Engineer: The target is large ribosomal subunit protein bL21 from Burkholderia mallei: MYAVIKTGGKQYKVAVGEKLKVEQIPADIDAEITLDQVLAVGEGESIQFGTPLVSGASVKATVVSHGRHAKVTIFKMRRRKHYQKHGGHRQNYTELRIDAINA

The starting antibody Fv is: VH: QVQLVQSGAEVKKPGASVKVSCKASGYDFARSVMHWVRQAPGQGLEWMGWIIPGFAIKNYAQKVQGRVTMTADTSTSTAYMDLRSLRSDDTAVYYCARKNEDGNLDVWGQGTTVTVSS VL: DIVMTQTPLSLSVTPGQPASISCKSSQSVVDKDGKNGLYWYLQKPGQPPQLLIYEGSNRFSGVPDRFSGSGSGTDFTLKISRVEAEDVGIYYCMQDLGGTLTFGQGTKVEIK

Analyst: Every structure here is predicted, and each binding outcome is computed from the modelled interface, not measured.

Engineer: With each chain numbered sequentially, take heavy Lys99Arg in CDR-H3. The lysine has no consistent target contact. Is this variant predicted to bind more strongly?

Analyst: No, it is predicted to bind far more weakly, with no reliable pose. Arginine keeps the charge, so its broader tip may disturb the loop, but the contacts offer no explanation. The parent sequence stays, as it does whenever a design brings no gain.

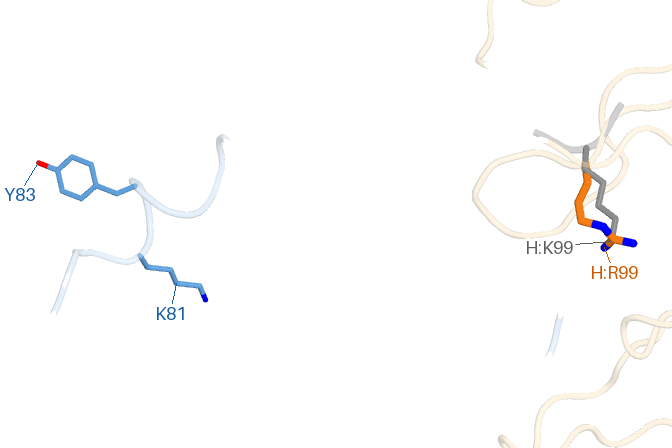
Heavy Lys99Arg, with the old side chain in gray, the new one in orange, and target Lys81 and Tyr83 in blue. Throughout, dashed lines are the polar contacts of just the one model drawn; the discussion ignores those that don't recur across predictions.

Engineer: Heavy Val33 rests against target Pro26, heavy Lys99 has no regular partner, and light Lys32 grazes target Ile29. Does heavy Val33Trp + heavy Lys99Leu + light Lys32Met make the association less stable?

Analyst: Yes, the modelled association becomes much less stable, and the antibody's placement is uncertain. Tryptophan may be too large beside target Pro26, though any of the three substitutions could be responsible.

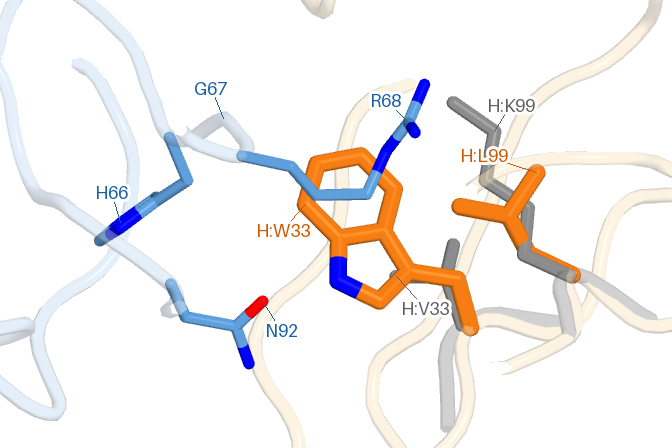
Heavy Val33Trp + heavy Lys99Leu, with the old binder laid onto the new pose, and target His66, Arg68 and Asn92.

Engineer: Heavy Arg31 forms a salt bridge with target Glu23, heavy Ile57 sits against target Ile25, Ile33 and Leu35, and heavy Gly103 makes no lasting contact. If built, would heavy Arg31Tyr + heavy Ile57Phe + heavy Gly103Asn beat the parent sequence?

Analyst: Probably not; it is predicted to fall far short, with no dependable binding mode. Losing the charge pair and crowding the hydrophobic patch are both plausible causes.

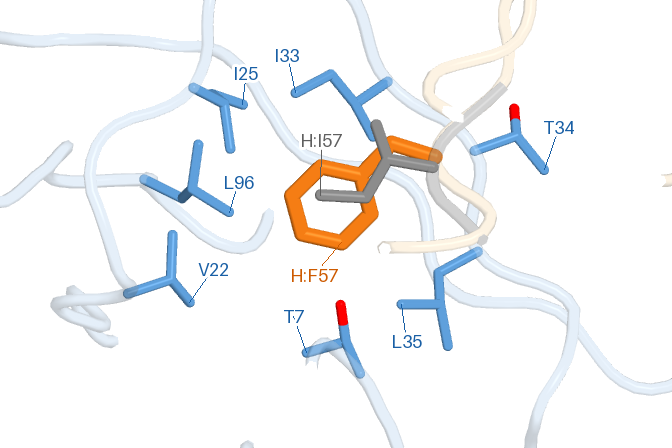
Heavy Ile57Phe with target Ile25, Ile33 and Leu35.

Engineer: Light Asp31, in CDR-L1, has no regular target partner. Does light Asp31Glu retain less affinity than the parent sequence?

Analyst: No, predicted affinity is about the same. The glutamate approaches the like-charged target Asp28, while hydrogen bonds appear from heavy Arg31 to the target Gln24 backbone and from the light Gly98 backbone to target Asp28. These effects may cancel.

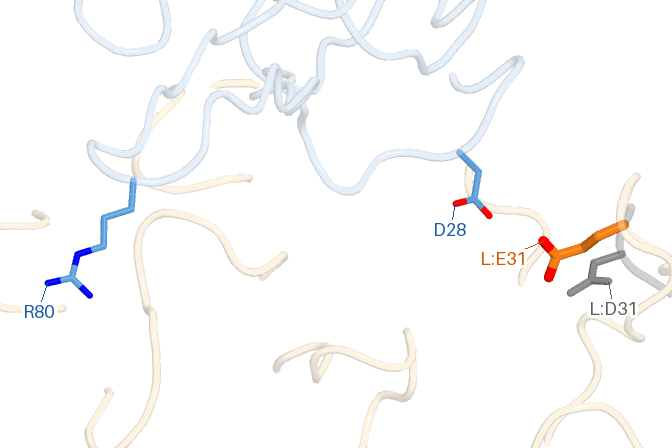
Light Asp31Glu with target Asp28 and Arg80.

Engineer: Heavy Asn100Asp + light Asp33Asn changes CDR-H3 and CDR-L1 residues that lack persistent contacts. Does it outperform the parent sequence?

Analyst: No, they are predicted to perform alike. The same hydrogen bonds from heavy Arg31 and light Gly98 appear, but neither new residue engages the target, which probably explains the tolerance.

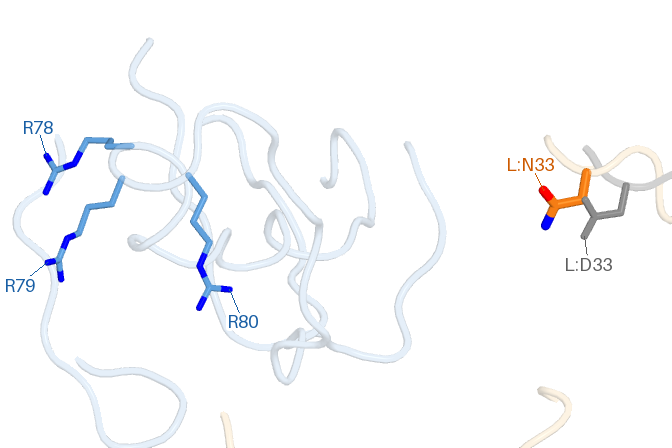
Light Asp33Asn with target Arg78, Arg79 and Arg80.

Engineer: Heavy Ile57, in CDR-H2, covers the target's hydrophobic patch, while heavy Glu101 has no settled contact. What's the likely effect of heavy Ile57Val + heavy Glu101Leu?

Analyst: A large predicted loss in binding, with no trustworthy pose. Valine is one carbon smaller and may leave the patch underfilled, or replacing a charge with leucine may unsettle CDR-H3.

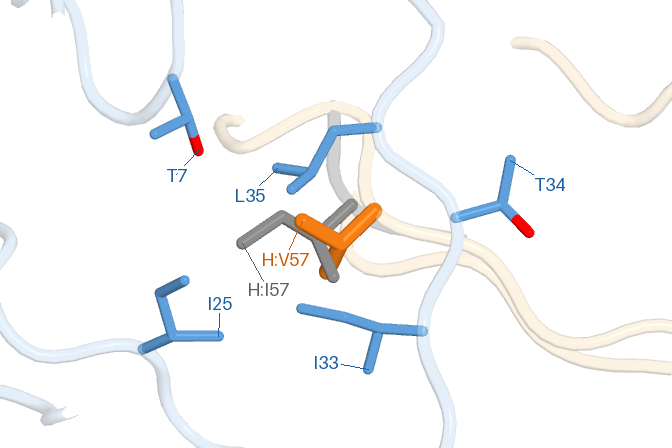
Heavy Ile57Val with target Ile25, Ile33 and Leu35.

Engineer: Neither heavy Asn100 nor light Lys35 consistently touches the target. Is heavy Asn100Leu + light Lys35Tyr predicted to bind more strongly?

Analyst: No, the prediction is that it probably binds more weakly. The pose moves: the tyrosine meets target Arg79 and the leucine brushes target Arg80. Heavy Lys99 lies against both arginines and pairs with target Asp28. The shifted arrangement may fit less well overall despite these contacts.

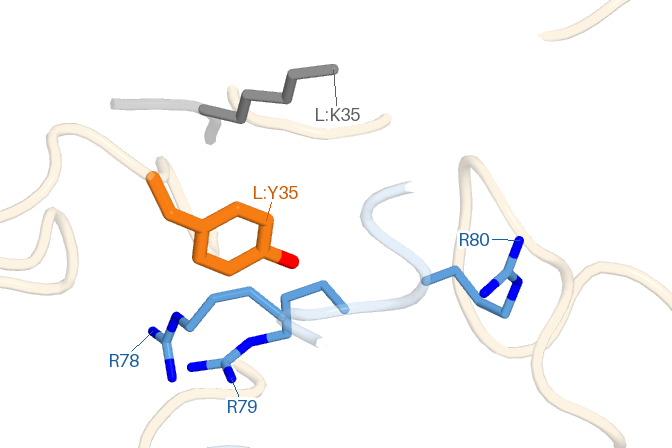
Light Lys35Tyr with target Arg78, Arg79 and Arg80.

Engineer: Heavy Arg31Val + heavy Asn100Ile replaces the CDR-H1 arginine paired with target Glu23 and an asparagine with no fixed partner. Does it make the association less stable?

Analyst: Yes, the computed association is far less stable, and no convincing pose emerges. Valine cannot form the salt bridge, a plausible cause, although the isoleucine may also contribute.

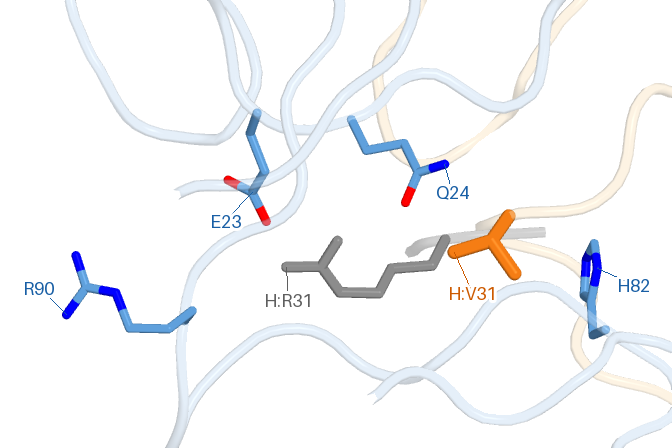
Heavy Arg31Val with target Glu23 and Gln24.

Engineer: In CDR-H2, heavy Phe55 lies against target Gly8, Glu23 and Ile25, and its backbone hydrogen-bonds to target Thr7. Heavy Lys58 bonds backbone to backbone with target Thr34 and forms a salt bridge with target Asp36. Would heavy Phe55Ser + heavy Lys58His beat the parent sequence?

Analyst: Probably not; it is expected to fall far short, and the complex cannot be placed with confidence. It gives up both a large hydrophobic ring and a dependable positive charge, and either could matter.

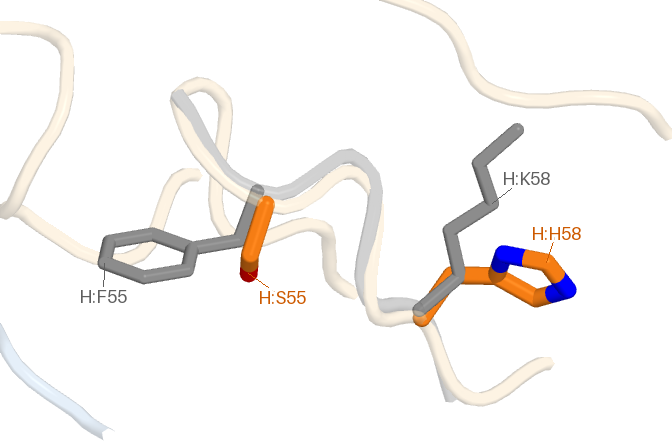
Heavy Phe55Ser + heavy Lys58His, with the old binder laid onto the new pose and no target residue near enough to draw.

Engineer: Heavy Phe55Asn + heavy Asp102Val replaces that same ring and a CDR-H3 aspartate without stable contacts. Does it retain less affinity?

Analyst: Yes, it is predicted to retain less. The asparagine keeps the backbone bond to target Thr7 but loses the ring's packing, and the valine finds no partner. The pose shifts, with heavy Lys58 meeting target Thr34 and light Lys32 pairing with target Asp28. The lost packing is a likely cause, though it is not isolated.

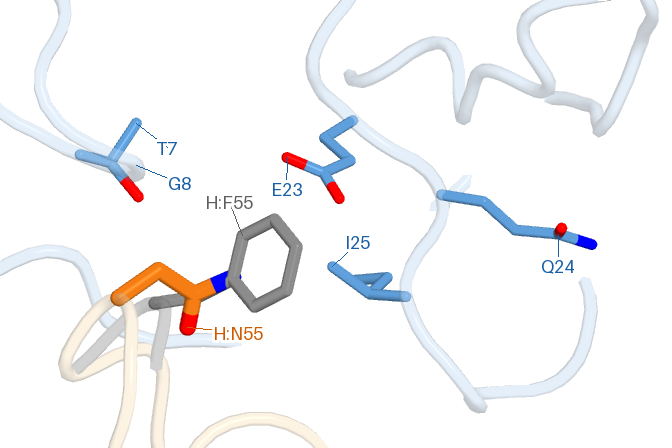
Heavy Phe55Asn with target Thr7, Gly8, Glu23 and Ile25.

Engineer: Heavy Val33 sits on target Pro26, and heavy Glu101 is unengaged. Does heavy Val33Thr + heavy Glu101Asp outperform the parent sequence?

Analyst: No, their modelled binding is alike. The threonine only skims target Pro26, the aspartate stays unengaged, and heavy Arg31 gains a hydrogen bond to the target Gln24 backbone. Threonine's resemblance to valine in shape may make it tolerable.

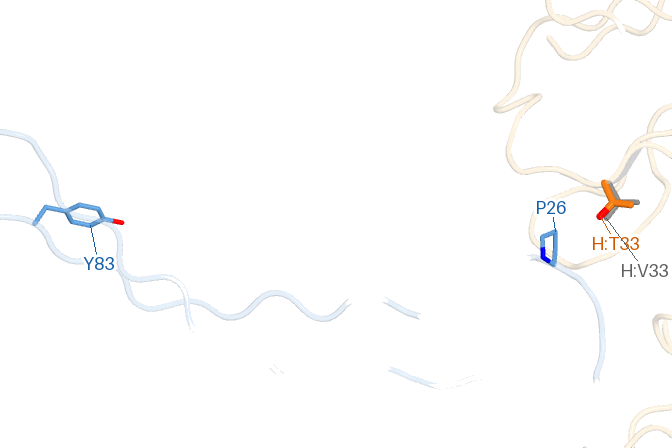
Heavy Val33Thr with target Pro26 and Tyr83.

Engineer: What's the likely effect of heavy Val33Ile + light Gly98Lys? The valine contacts target Pro26, and the glycine, in CDR-L3, just reaches target Asp28 and Ala31.

Analyst: A large predicted gain, so this becomes the parent sequence. The isoleucine still rests on target Pro26, while the lysine lies against target Asp30 and forms a salt bridge with it. Light Asp96 also comes near the like-charged target Asp28. Fuller packing on the proline and a positive charge beside this acidic loop may both help.

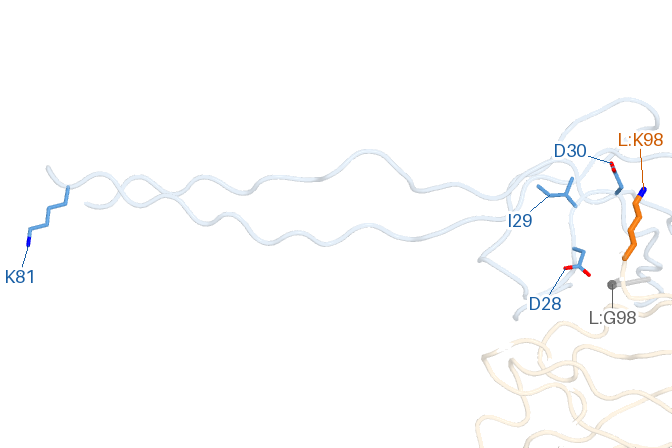
Light Gly98Lys with target Asp28, Ile29 and Asp30.

Engineer: Light Leu97 makes glancing contact with target Asp28. Is light Leu97Ser predicted to bind more strongly?

Analyst: No, predicted binding is comparable. The serine has no regular partner, light Lys98 loses its packing and salt bridge with target Asp30, and heavy Asn59 loses a hydrogen bond to the target Glu32 backbone. That particular salt bridge may therefore be dispensable.

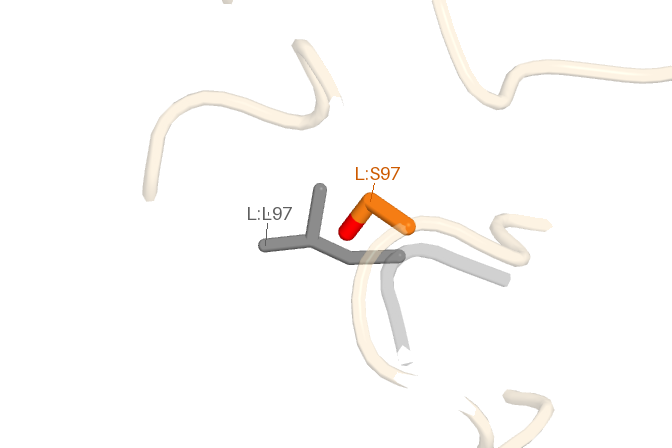
Light Leu97Ser, with no target residue near enough to draw.

Engineer: Heavy Lys58 holds target Thr34 and Asp36, and light Leu97 grazes target Asp28. Does heavy Lys58Ser + light Leu97Asn make the association less stable?

Analyst: No, the modelled association becomes slightly more stable, and both substitutions carry forward. The serine keeps the backbone bond to target Thr34 but loses the salt bridge, and the asparagine makes no lasting contact. Heavy Tyr60 now meets target Thr34 and hydrogen-bonds to target Asp36, while light Lys98 reaches target Asp28. These neighbors may make up for the lost charge pair.

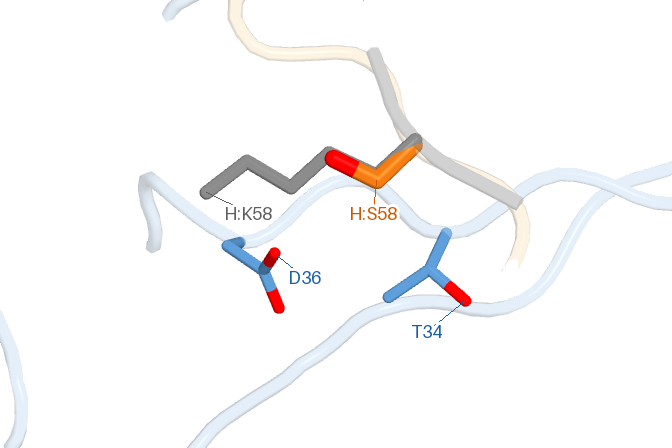
Heavy Lys58Ser with target Thr34 and Asp36.

Engineer: Heavy Phe55Tyr adds a hydroxyl to the ring touching target Gly8, Glu23 and Ile25. Does it outperform the parent sequence?

Analyst: No, they are expected to perform alike. The tyrosine keeps the backbone bond to target Thr7 and the contacts with target Gly8 and Ile25, though not Glu23. Light Lys98 loses touch with target Ala31. The shared aromatic ring seems to be what counts.

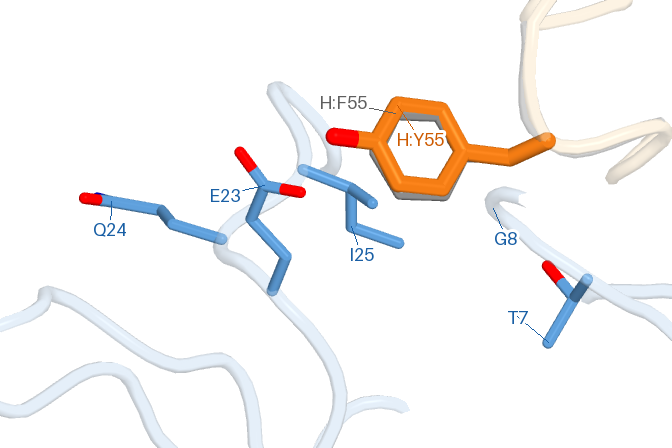
Heavy Phe55Tyr with target Thr7, Gly8, Glu23 and Ile25.

Engineer: Heavy Ile33 contacts target Pro26, and heavy Ile52 spans target Ile25 and Pro26. If built, would heavy Ile33Tyr + heavy Ile52Val beat the parent sequence?

Analyst: Probably not; its computed binding falls far short. The tyrosine touches target Pro26 and Ala27 and hydrogen-bonds to the proline's backbone, but the valine no longer reaches target Ile25. Among other rearrangements, heavy Arg31 loses its salt bridge with target Glu23. A bulky ring beside a shortened side chain may distort the fit.

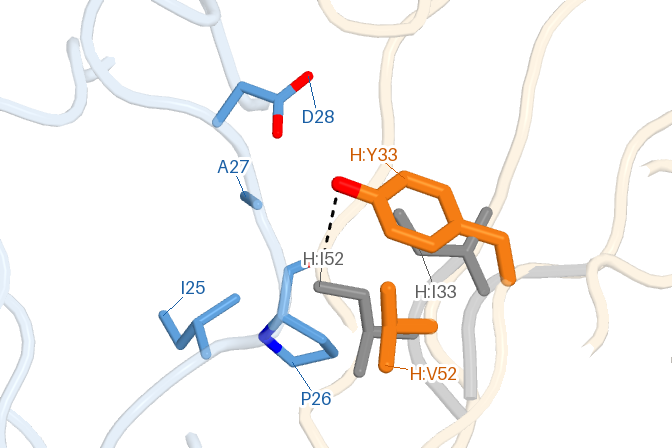
Heavy Ile33Tyr + heavy Ile52Val with target Ile25, Pro26 and Ala27.

Engineer: Heavy Ser58 bonds to the target Thr34 backbone, and light Val30 is unengaged. Light Lys98 touches target Asp28 and Ala31 and pairs with target Asp30. Does heavy Ser58Arg + light Val30Leu + light Lys98Asn retain less affinity?

Analyst: Yes, far less by prediction. The arginine keeps the backbone bond and pairs with target Asp36, heavy Tyr60 loses its contacts there, and the leucine remains unengaged. The asparagine keeps the lysine's packing without its salt bridge. Removing positive charge beside the acidic loop is a plausible cause, but the other substitutions cannot be excluded.

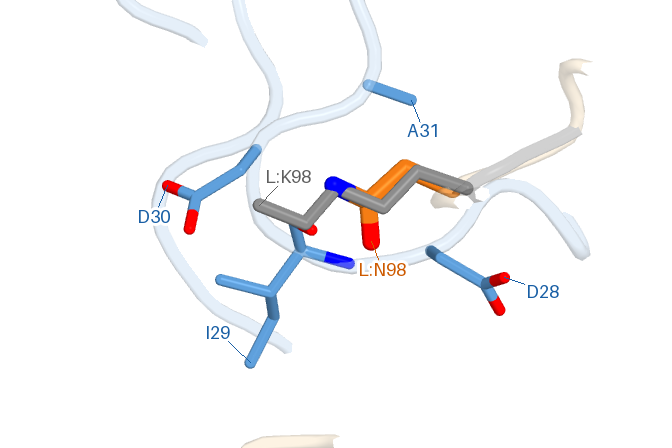
Light Lys98Asn with target Asp28, Asp30 and Ala31.

Engineer: What's the likely effect of heavy Ser58Lys alone? The serine holds target Thr34 only through its backbone.

Analyst: A predicted gain, and it becomes the parent sequence. The lysine keeps that bond and regains its packing and salt bridge with target Asp36, while heavy Tyr60 lets go of target Thr34 and Asp36. The direct charge pair seems the better trade, suggesting that the earlier slight gain owes more to light Leu97Asn than to the serine.

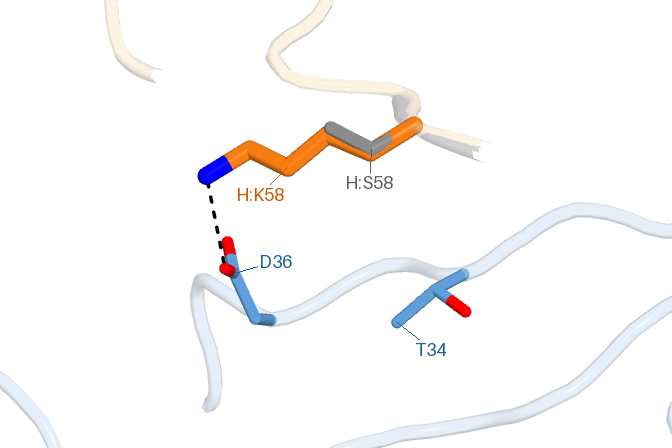
Heavy Ser58Lys with target Thr34 and Asp36.

Engineer: Heavy Gly54 brushes target Gly8, light Asp31 has no regular partner, and light Gly99 skims target Asp28. Is heavy Gly54Leu + light Asp31Lys + light Gly99Asn predicted to bind more strongly?

Analyst: Yes, predicted binding is slightly stronger, and all three are kept. The leucine still only brushes target Gly8, but the lysine forms a salt bridge with target Asp28. The asparagine lies against target Ala27 and Asp28, with hydrogen bonds involving both its own backbone and that of Asp28. A closer match to the acidic loop probably helps, though no substitution is isolated.

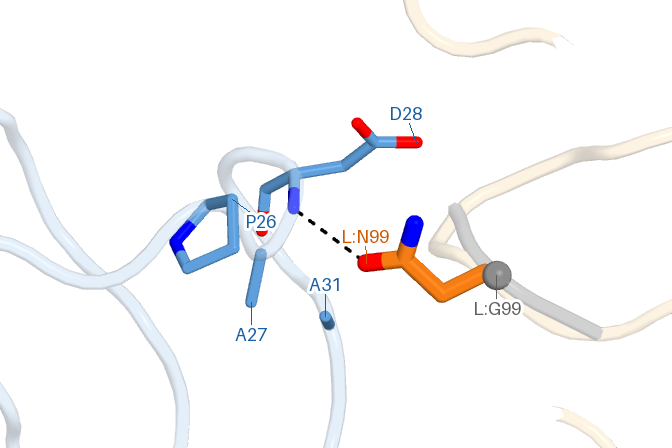
Light Gly99Asn with target Ala27 and Asp28.

Engineer: Which design comes out best overall?

Analyst: That one, with far better predicted binding than the start. It carries heavy Val33Ile + heavy Gly54Leu + light Asp31Lys + light Leu97Asn + light Gly98Lys + light Gly99Asn, and its interface is modelled with confidence: VH: QVQLVQSGAEVKKPGASVKVSCKASGYDFARSIMHWVRQAPGQGLEWMGWIIPLFAIKNYAQKVQGRVTMTADTSTSTAYMDLRSLRSDDTAVYYCARKNEDGNLDVWGQGTTVTVSS VL: DIVMTQTPLSLSVTPGQPASISCKSSQSVVKKDGKNGLYWYLQKPGQPPQLLIYEGSNRFSGVPDRFSGSGSGTDFTLKISRVEAEDVGIYYCMQDNKNTLTFGQGTKVEIK

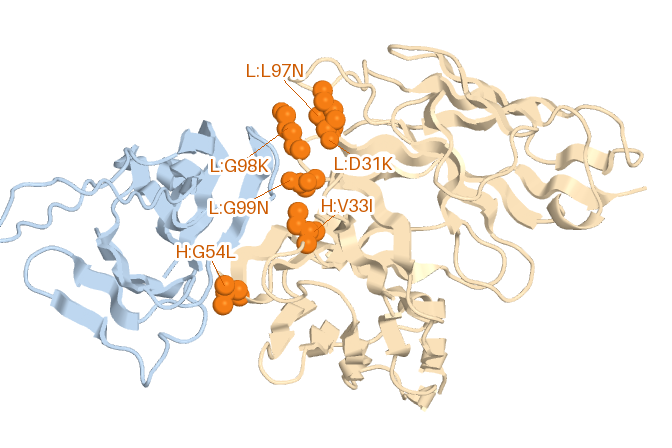
The whole final complex, with the target in pale blue, the binder in pale orange, and side chains that differ from the start as orange spheres.

Engineer: What does this target want from a binder?

Analyst: The predictions favor close hydrophobic packing over target Ile25, Pro26, Ile33 and Leu35, supplied by isoleucines at heavy 33, 52 and 57, heavy Trp50, and an aromatic ring at heavy 55. Around that core they favor positive charges facing acids: heavy Arg31 at target Glu23, heavy Lys58 at target Asp36, and light Lys31, Lys32 and Lys98 near target Asp28 and Asp30, where light Asn99 adds hydrogen bonds. Only heavy Lys58 has its benefit isolated by a single substitution.

They disfavor designs with large aromatics at heavy 33, small polar residues at heavy 55, resized side chains at heavy 52 or 57, or no positive charge at heavy 31 or light 98, although those warnings come from combined substitutions. They also favor leaving heavy Lys99 alone, since even arginine there brings a large predicted loss.